# A helical minibinder against an HTH iclR-type domain-containing protein

The surface this binder covered was mostly helical and largely hydrophobic, lined with leucines, isoleucines, alanines and phenylalanines and dotted with threonines and charged side chains. It belonged to an HTH iclR-type domain-containing protein from Caulobacteraceae, possibly a single domain of it. The binder had 69 residues in three helices.

Target: MSVGDQALEPNEKIAAIVTAELLLRIACSMNKEFGADYNGFIVYLTILATGVGRVFRADGFDPSVDPDLVGLVNAQGISRAGVSRTTGIPKETVRRKVEDLIARGLVRESSKDGSLKPNFEAPAPNFTDHIARNTISIRRFAHELRRHAGMEF

Starting binder: MTLKEILKEVQDIRDNLDKYKTIEEFLKALIKLIKELEKIPFNESTSIFKFYFPAQLAIAIISFLNSKN

All structures and outcomes here were computed, and real binding may differ. Each design was compared with its parent, the best design up to that point.

## Design 1

The binder bearing p.Ile31Ala was predicted to outperform the parent. On helix 2, Ile31 had lain against the target's Phe141, Ala142, Leu145 and Phe153. Alanine kept only Phe153, while the binder's Ile34 gained target Ala142. Perhaps the branched side chain had crowded the helices apart. The mutation was kept.

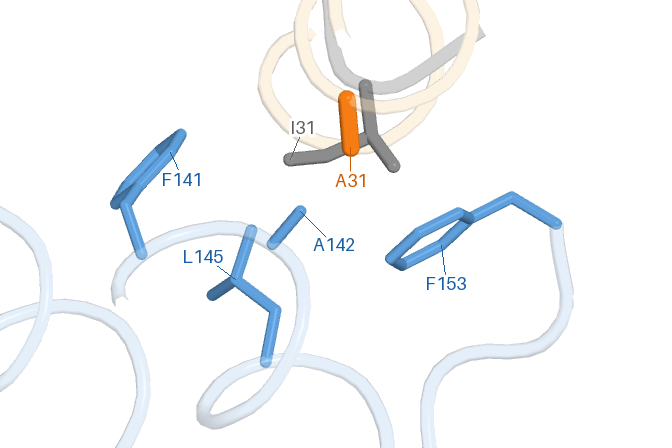
The p.Ile31Ala site, with the old side chain gray, the new one orange, and target Phe141, Ala142, Leu145 and Phe153 blue. Throughout, dashed lines are the polar contacts of just the one model drawn; the text goes by what most predictions agree on, which may be fewer bonds.

## Design 2

With p.Asp15Asn + p.Lys50His + p.Pro54Asn, recognition of the target was expected to improve. Asn54 retained proline's contact with target Ile138 and hydrogen-bonded to Thr135; removing a proline may also have steadied helix 3. His50 stayed peripheral, and Asn15 gave up a salt bridge to target Arg57. All three were carried forward, their contributions unresolved.

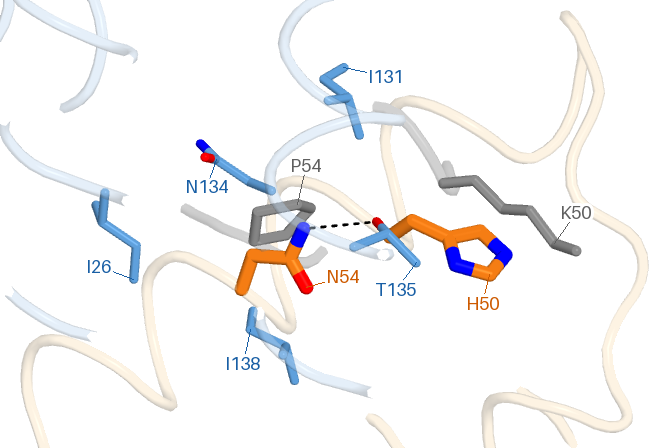
Mutations p.Pro54Asn + p.Lys50His, with target Ile131, Asn134, Thr135 and Ile138.

## Design 3

Introducing p.Ile23Phe + p.Phe51Ala gave tighter predicted binding. Phe23 reached the target's Ala15, Ala16 and Thr19, where isoleucine had no consistent contact in the parent. Ala51 let go of target Leu45 and Phe127 but kept Leu48 and Ile131. The binder's Ala55 and Gln56 gained contacts at target Ala49, suggesting that helix 3 had settled closer. Both mutations stayed.

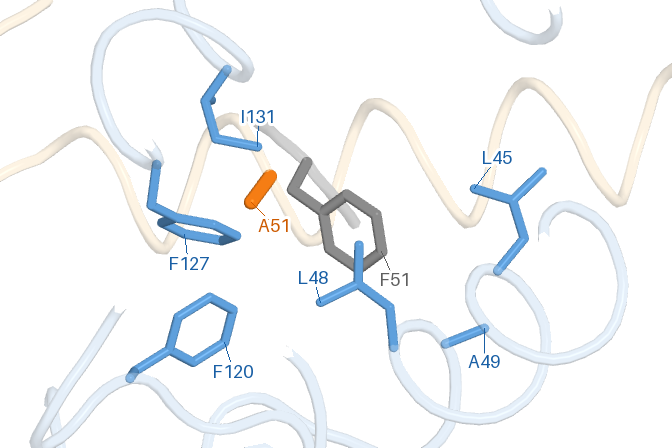
Mutation p.Phe51Ala, with target Leu45, Leu48, Phe127 and Ile131.

## Design 4

The p.Ile59Leu binder outdid the parent in the prediction. Both side chains touched target Leu45, which the binder's Ala55 now also reached. Leucine favors helices and branches farther from the backbone, which may have eased the fit. It was retained.

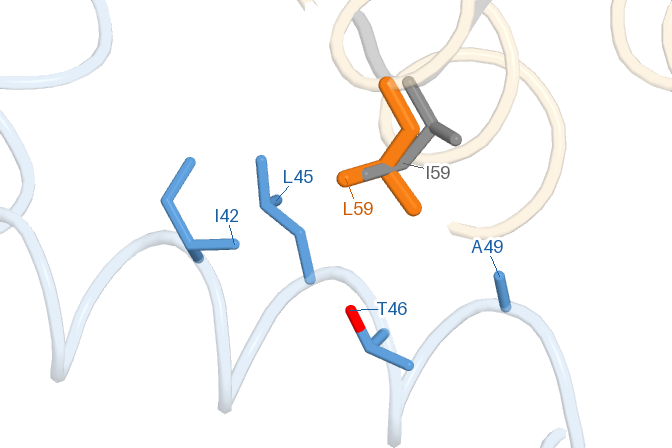
Mutation p.Ile59Leu, with target Ile42, Leu45, Thr46 and Ala49.

## Design 5

Under p.Leu59Arg + p.Leu65Phe, predicted recognition deteriorated sharply. Arg59 lost target Leu45, and Phe65 traded target Met1 for a glancing contact with Thr19. The binder's Ala51 and Ala55 both left target Leu48. A charge on this hydrophobic patch was a plausible cause, though not separately tested.

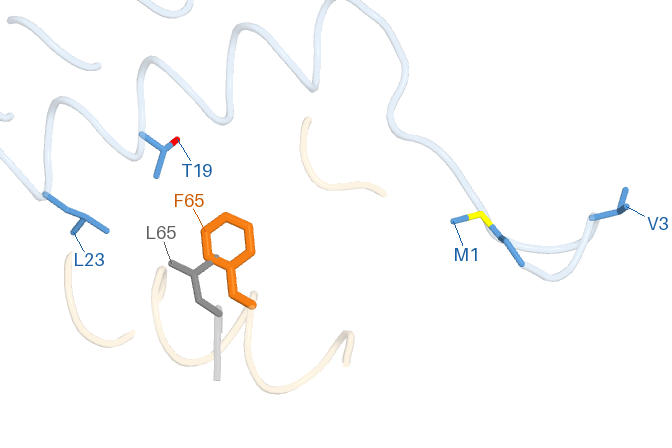
Mutation p.Leu65Phe, with target Met1, Val3, Thr19 and Leu23.

## Design 6

Adding p.Leu7Ala + p.Ser47Gly + p.Leu59Ala gave far looser predicted binding. Ala7 picked up target Phe56, and Gly47 remained marginal, but Ala59 no longer reached target Leu45. That lost contact may have mattered, as may glycine's tendency to weaken a helix.

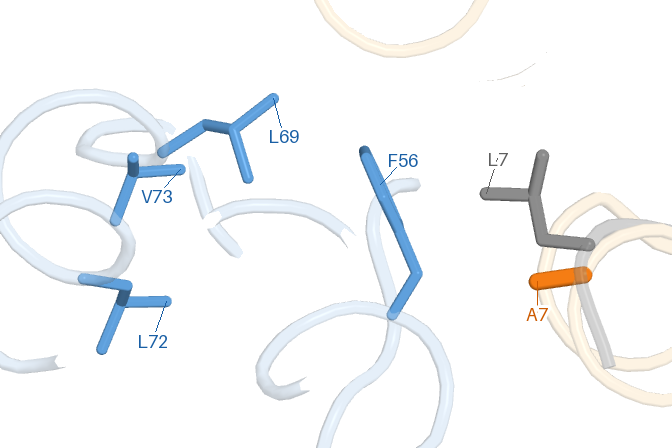
Mutation p.Leu7Ala, with target Phe56, Leu69, Leu72 and Val73.

## Design 7

The binder carrying p.Phe23Tyr was predicted to perform like the parent. Tyrosine kept the target's Ala15 and Ala16, lost Val3, and formed hydrogen bonds with Thr19 and Glu12. Such bonds may only repay the cost of displacing water. Phe23 stayed.

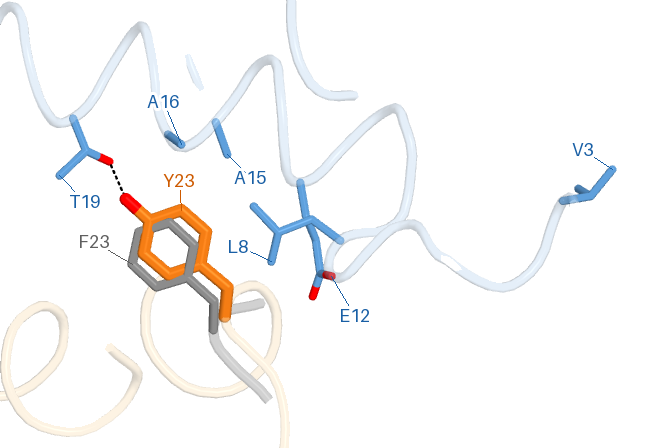
Mutation p.Phe23Tyr, with target Glu12, Ala15, Ala16 and Thr19.

## Design 8

With p.Leu3Val + p.Lys35Leu + p.Asn54Gln + p.Leu59Ser, recognition was expected to deteriorate greatly. Val3 gained target Pro63, Leu35 removed a like-charge pairing with target Arg146, and Gln54 added hydrogen bonds to target Ile131 and Asn134. However, the small, polar Ser59 lost target Leu45, and the binder's Ala51 and Ala55 left Leu48, which perhaps outweighed those gains.

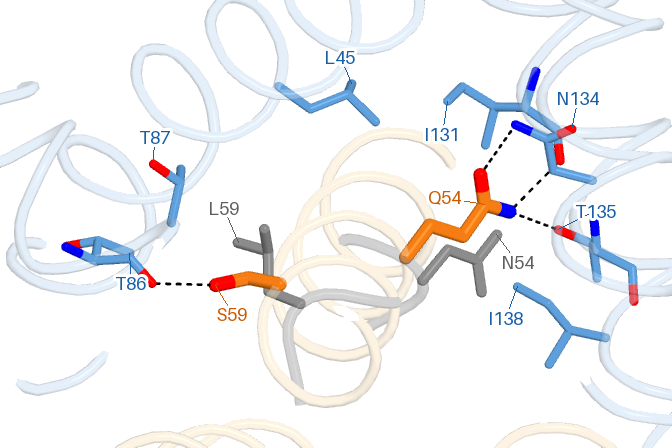
Mutations p.Asn54Gln + p.Leu59Ser, with target Leu45, Ile131, Asn134 and Thr135.

## Design 9

Introducing p.Ile13Val left predicted binding about the same. Neither side chain at this helix 1 position engaged the target consistently, so losing a methyl group presumably mattered little. The parent stood.

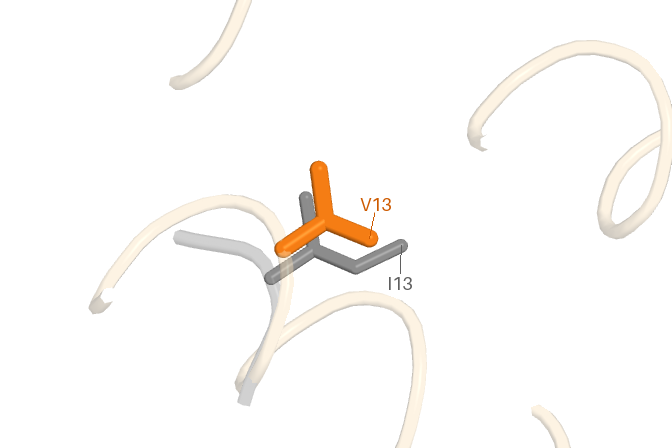
Mutation p.Ile13Val, with no target residue near enough to draw.

## Design 10

The p.Ser47Asn binder was modelled as roughly matching the parent and was not adopted. Asparagine, like serine, only brushed the target's Thr128 and Ile131, leaving the interface essentially unchanged.

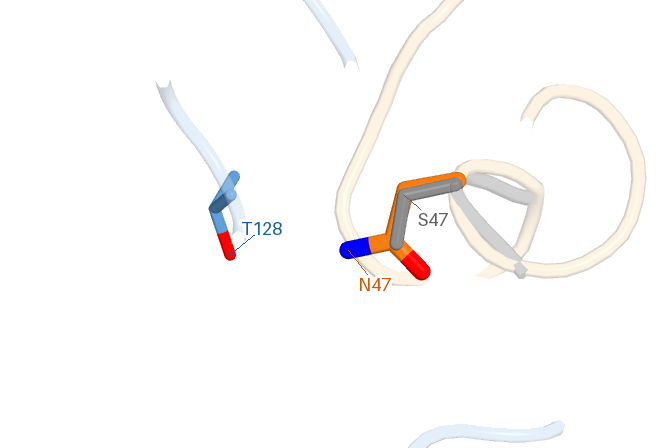
Mutation p.Ser47Asn, with target Thr128.

## Design 11

With p.Phe42Leu, predicted recognition declined. From the loop between helices 2 and 3, Phe42 had covered the target's Thr128, Ile131 and Ala132. Leucine held only Ala132, suggesting that this patch needed the breadth of the ring.

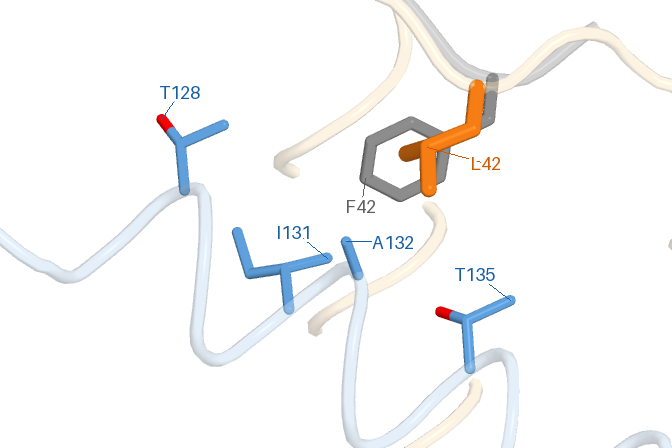
Mutation p.Phe42Leu, with target Thr128, Ile131, Ala132 and Thr135.

## Design 12

Combining p.Lys28Ile + p.Ile40Glu + p.Asn54Leu + p.Ala55Lys gave much looser computed binding. Ile28 kept target Met151, and Glu40 made no lasting contact. Leu54 could not hydrogen-bond to target Thr135, while Lys55 exchanged the target's Leu45 and Leu48 for Ala49. Either helix 3 mutation could have been costly.

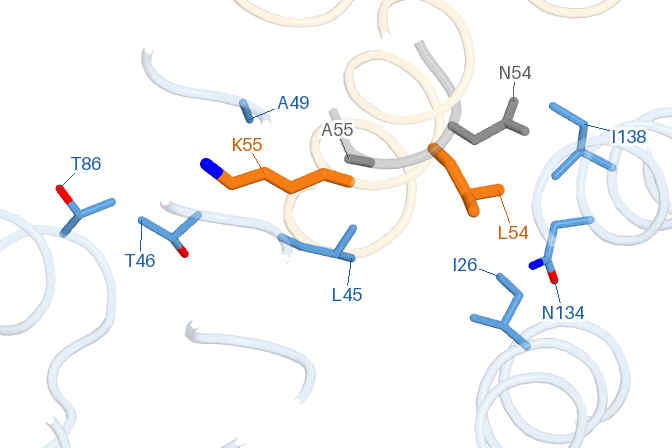
Mutations p.Asn54Leu + p.Ala55Lys, with target Leu45, Ala49, Asn134 and Ile138.

## Design 13

The binder bearing p.Lys8Tyr + p.Ile34Met + p.Leu37Lys + p.Tyr52Val was predicted to underperform the parent. Tyr8 gained target Phe56, and Lys37 hydrogen-bonded to target Thr135, but Met34 lost target Arg139 and the shortened residue 52 lost target Ala49. These mixed changes singled out no cause.

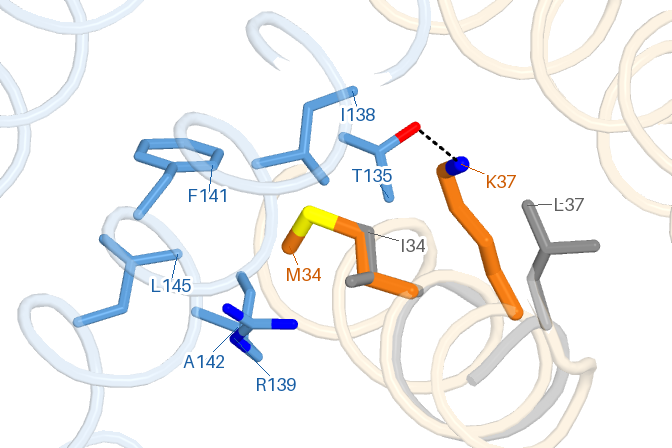
Mutations p.Ile34Met + p.Leu37Lys, with target Thr135, Ile138, Arg139 and Phe141.

## Design 14

Given p.Leu7Gln + p.Glu38Asp, recognition was expected to continue largely unaltered. Gln7 touched target Phe56, and Asp38 formed a salt bridge with target Arg139, which the binder's Ile34 no longer reached. Gains and losses may have cancelled, and the parent was retained.

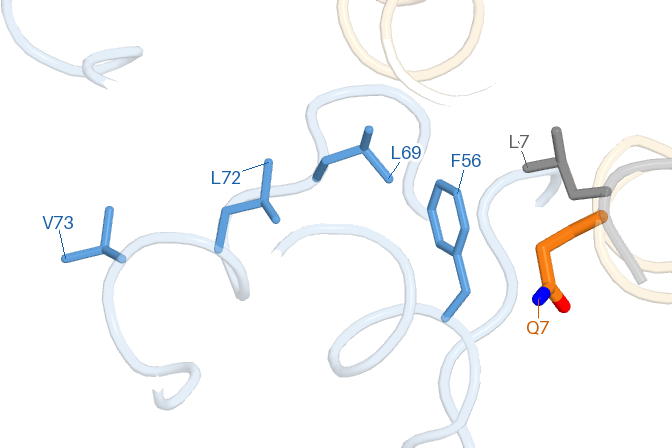
Mutation p.Leu7Gln, with target Phe56, Leu69, Leu72 and Val73.

## Design 15

Introducing p.Glu24Asp + p.Ala51Asn + p.Leu59Ala made predicted binding far worse. The binder could not be placed reliably, so no new contacts could be read. In the parent, Glu24 lay by target Met151, Ala51 by Leu48 and Ile131, and Leu59 by Leu45. Making one hydrophobic site polar while shrinking another may have undone helix 3's fit.

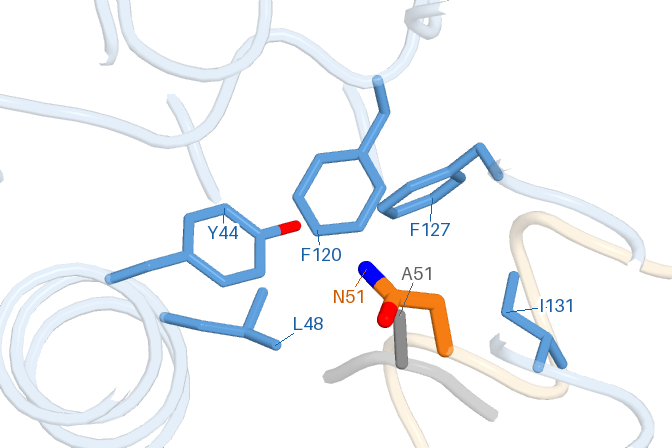
Mutation p.Ala51Asn, with target Leu48, Phe120, Phe127 and Ile131.

## Design 16

The p.Glu24Lys + p.Leu59Val binder fell below the parent in the prediction. Lys24 removed a like-charge pairing with target Glu12, and Val59 touched target Thr46 and Ala49 as well as Leu45. Yet the binder's Ala51 lost target Leu48. Valine, branched near the backbone like isoleucine, may have seated the helix less well, though Lys24 could share the blame.

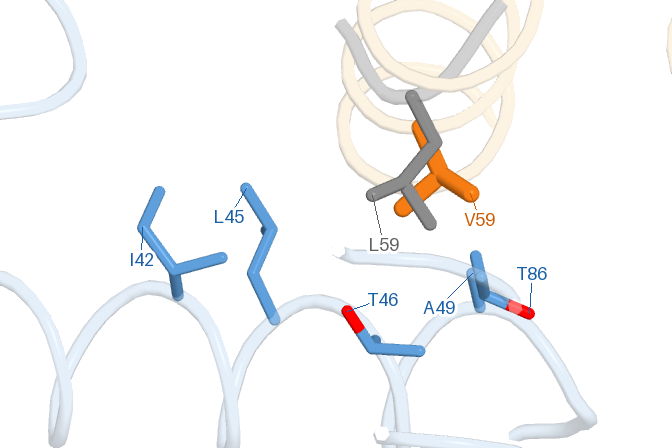
Mutation p.Leu59Val, with target Leu45, Thr46 and Ala49.

## Design 17

With p.Asn69Gln, predicted recognition was about unchanged. The binder's terminal asparagine had only grazed target Ser2, and glutamine found no regular partner, so little seemed at stake. The parent remained.

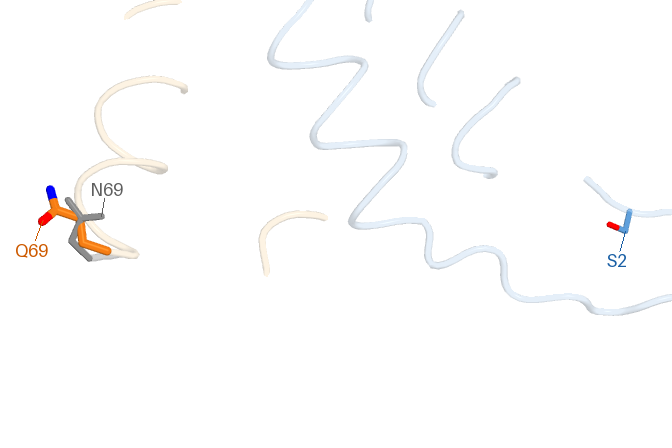
Mutation p.Asn69Gln, with target Ser2.

## Design 18

Introducing p.Ala55Leu loosened predicted binding. Alanine had nestled against the target's Leu45 and Leu48, whereas leucine kept only Leu45. The binder's Ala51, Gln56 and Leu59 also lost contacts along that target helix, as though the extra bulk had propped the helices apart.

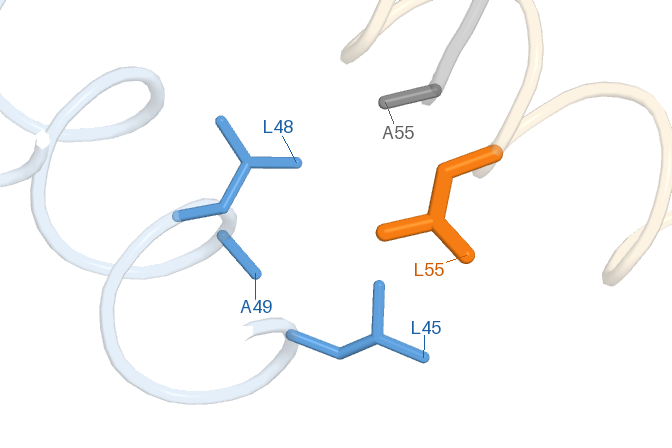
Mutation p.Ala55Leu, with target Leu45, Leu48 and Ala49.

## Design 19

The binder bearing p.Gln11Glu + p.Ser47Ile + p.Leu57Ile + p.Asn69Gln was predicted to outperform the parent. Glu11 formed a salt bridge with target Arg57, and Ile47 rested against the target's Thr128 and Ile131, which serine had only skimmed. Ile57 kept target Ile138, and Gln69 had been neutral alone. The first two seemed the likeliest contributors, though neither was isolated. All four were kept.

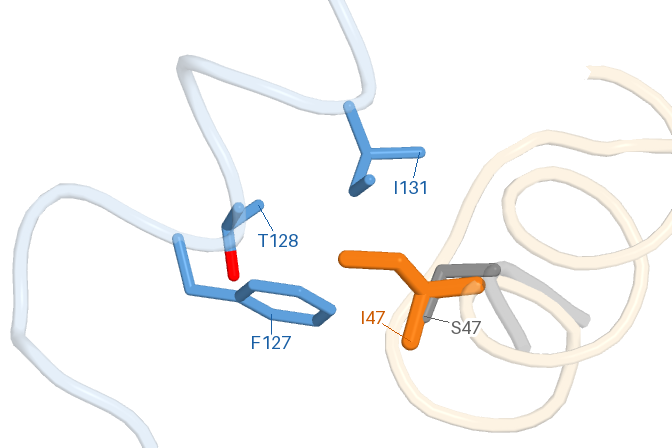
Mutation p.Ser47Ile, with target Phe127, Thr128 and Ile131.

## The final binder and what the target favors

Design 19 was the best overall, predicted to bind far better than the starting binder, with a confidently modelled interface. It accumulated the mutations of designs 1, 2, 3, 4 and 19.

Final binder: MTLKEILKEVEDIRNNLDKYKTFEEFLKALAKLIKELEKIPFNESTIIFHAYFNAQIALAIISFLNSKQ

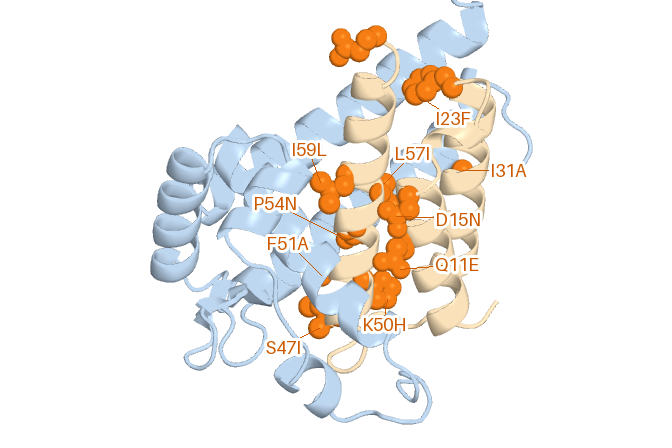
The final complex, with the target pale blue, the binder pale orange, and side chains that differ from the start as orange spheres.

The predictions favored close hydrophobic packing with carefully sized side chains. Single mutations gave the clearest evidence: alanine at binder position 31 by target Phe153, alanine at 55 against Leu45 and Leu48, leucine at 59 against Leu45, and phenylalanine at 42 over Ile131 and Ala132. Either phenylalanine or tyrosine served at 23, by target Ala15 and Ala16.

Combined mutations supported, less firmly, alanine at binder position 51 by target Leu48, isoleucine at 47 by Ile131, asparagine at 54 bonding to Thr135, and glutamate at 11 facing Arg57.

The predictions argued against adding bulk at binder positions 31 or 55 and against shrinking 42. Every design that replaced Leu59 also fared worse, although each carried other mutations. Extra hydrogen bonds or salt bridges did not reliably help; the modelled target chiefly rewarded a snug fit of helix 3 along its Leu45 and Leu48.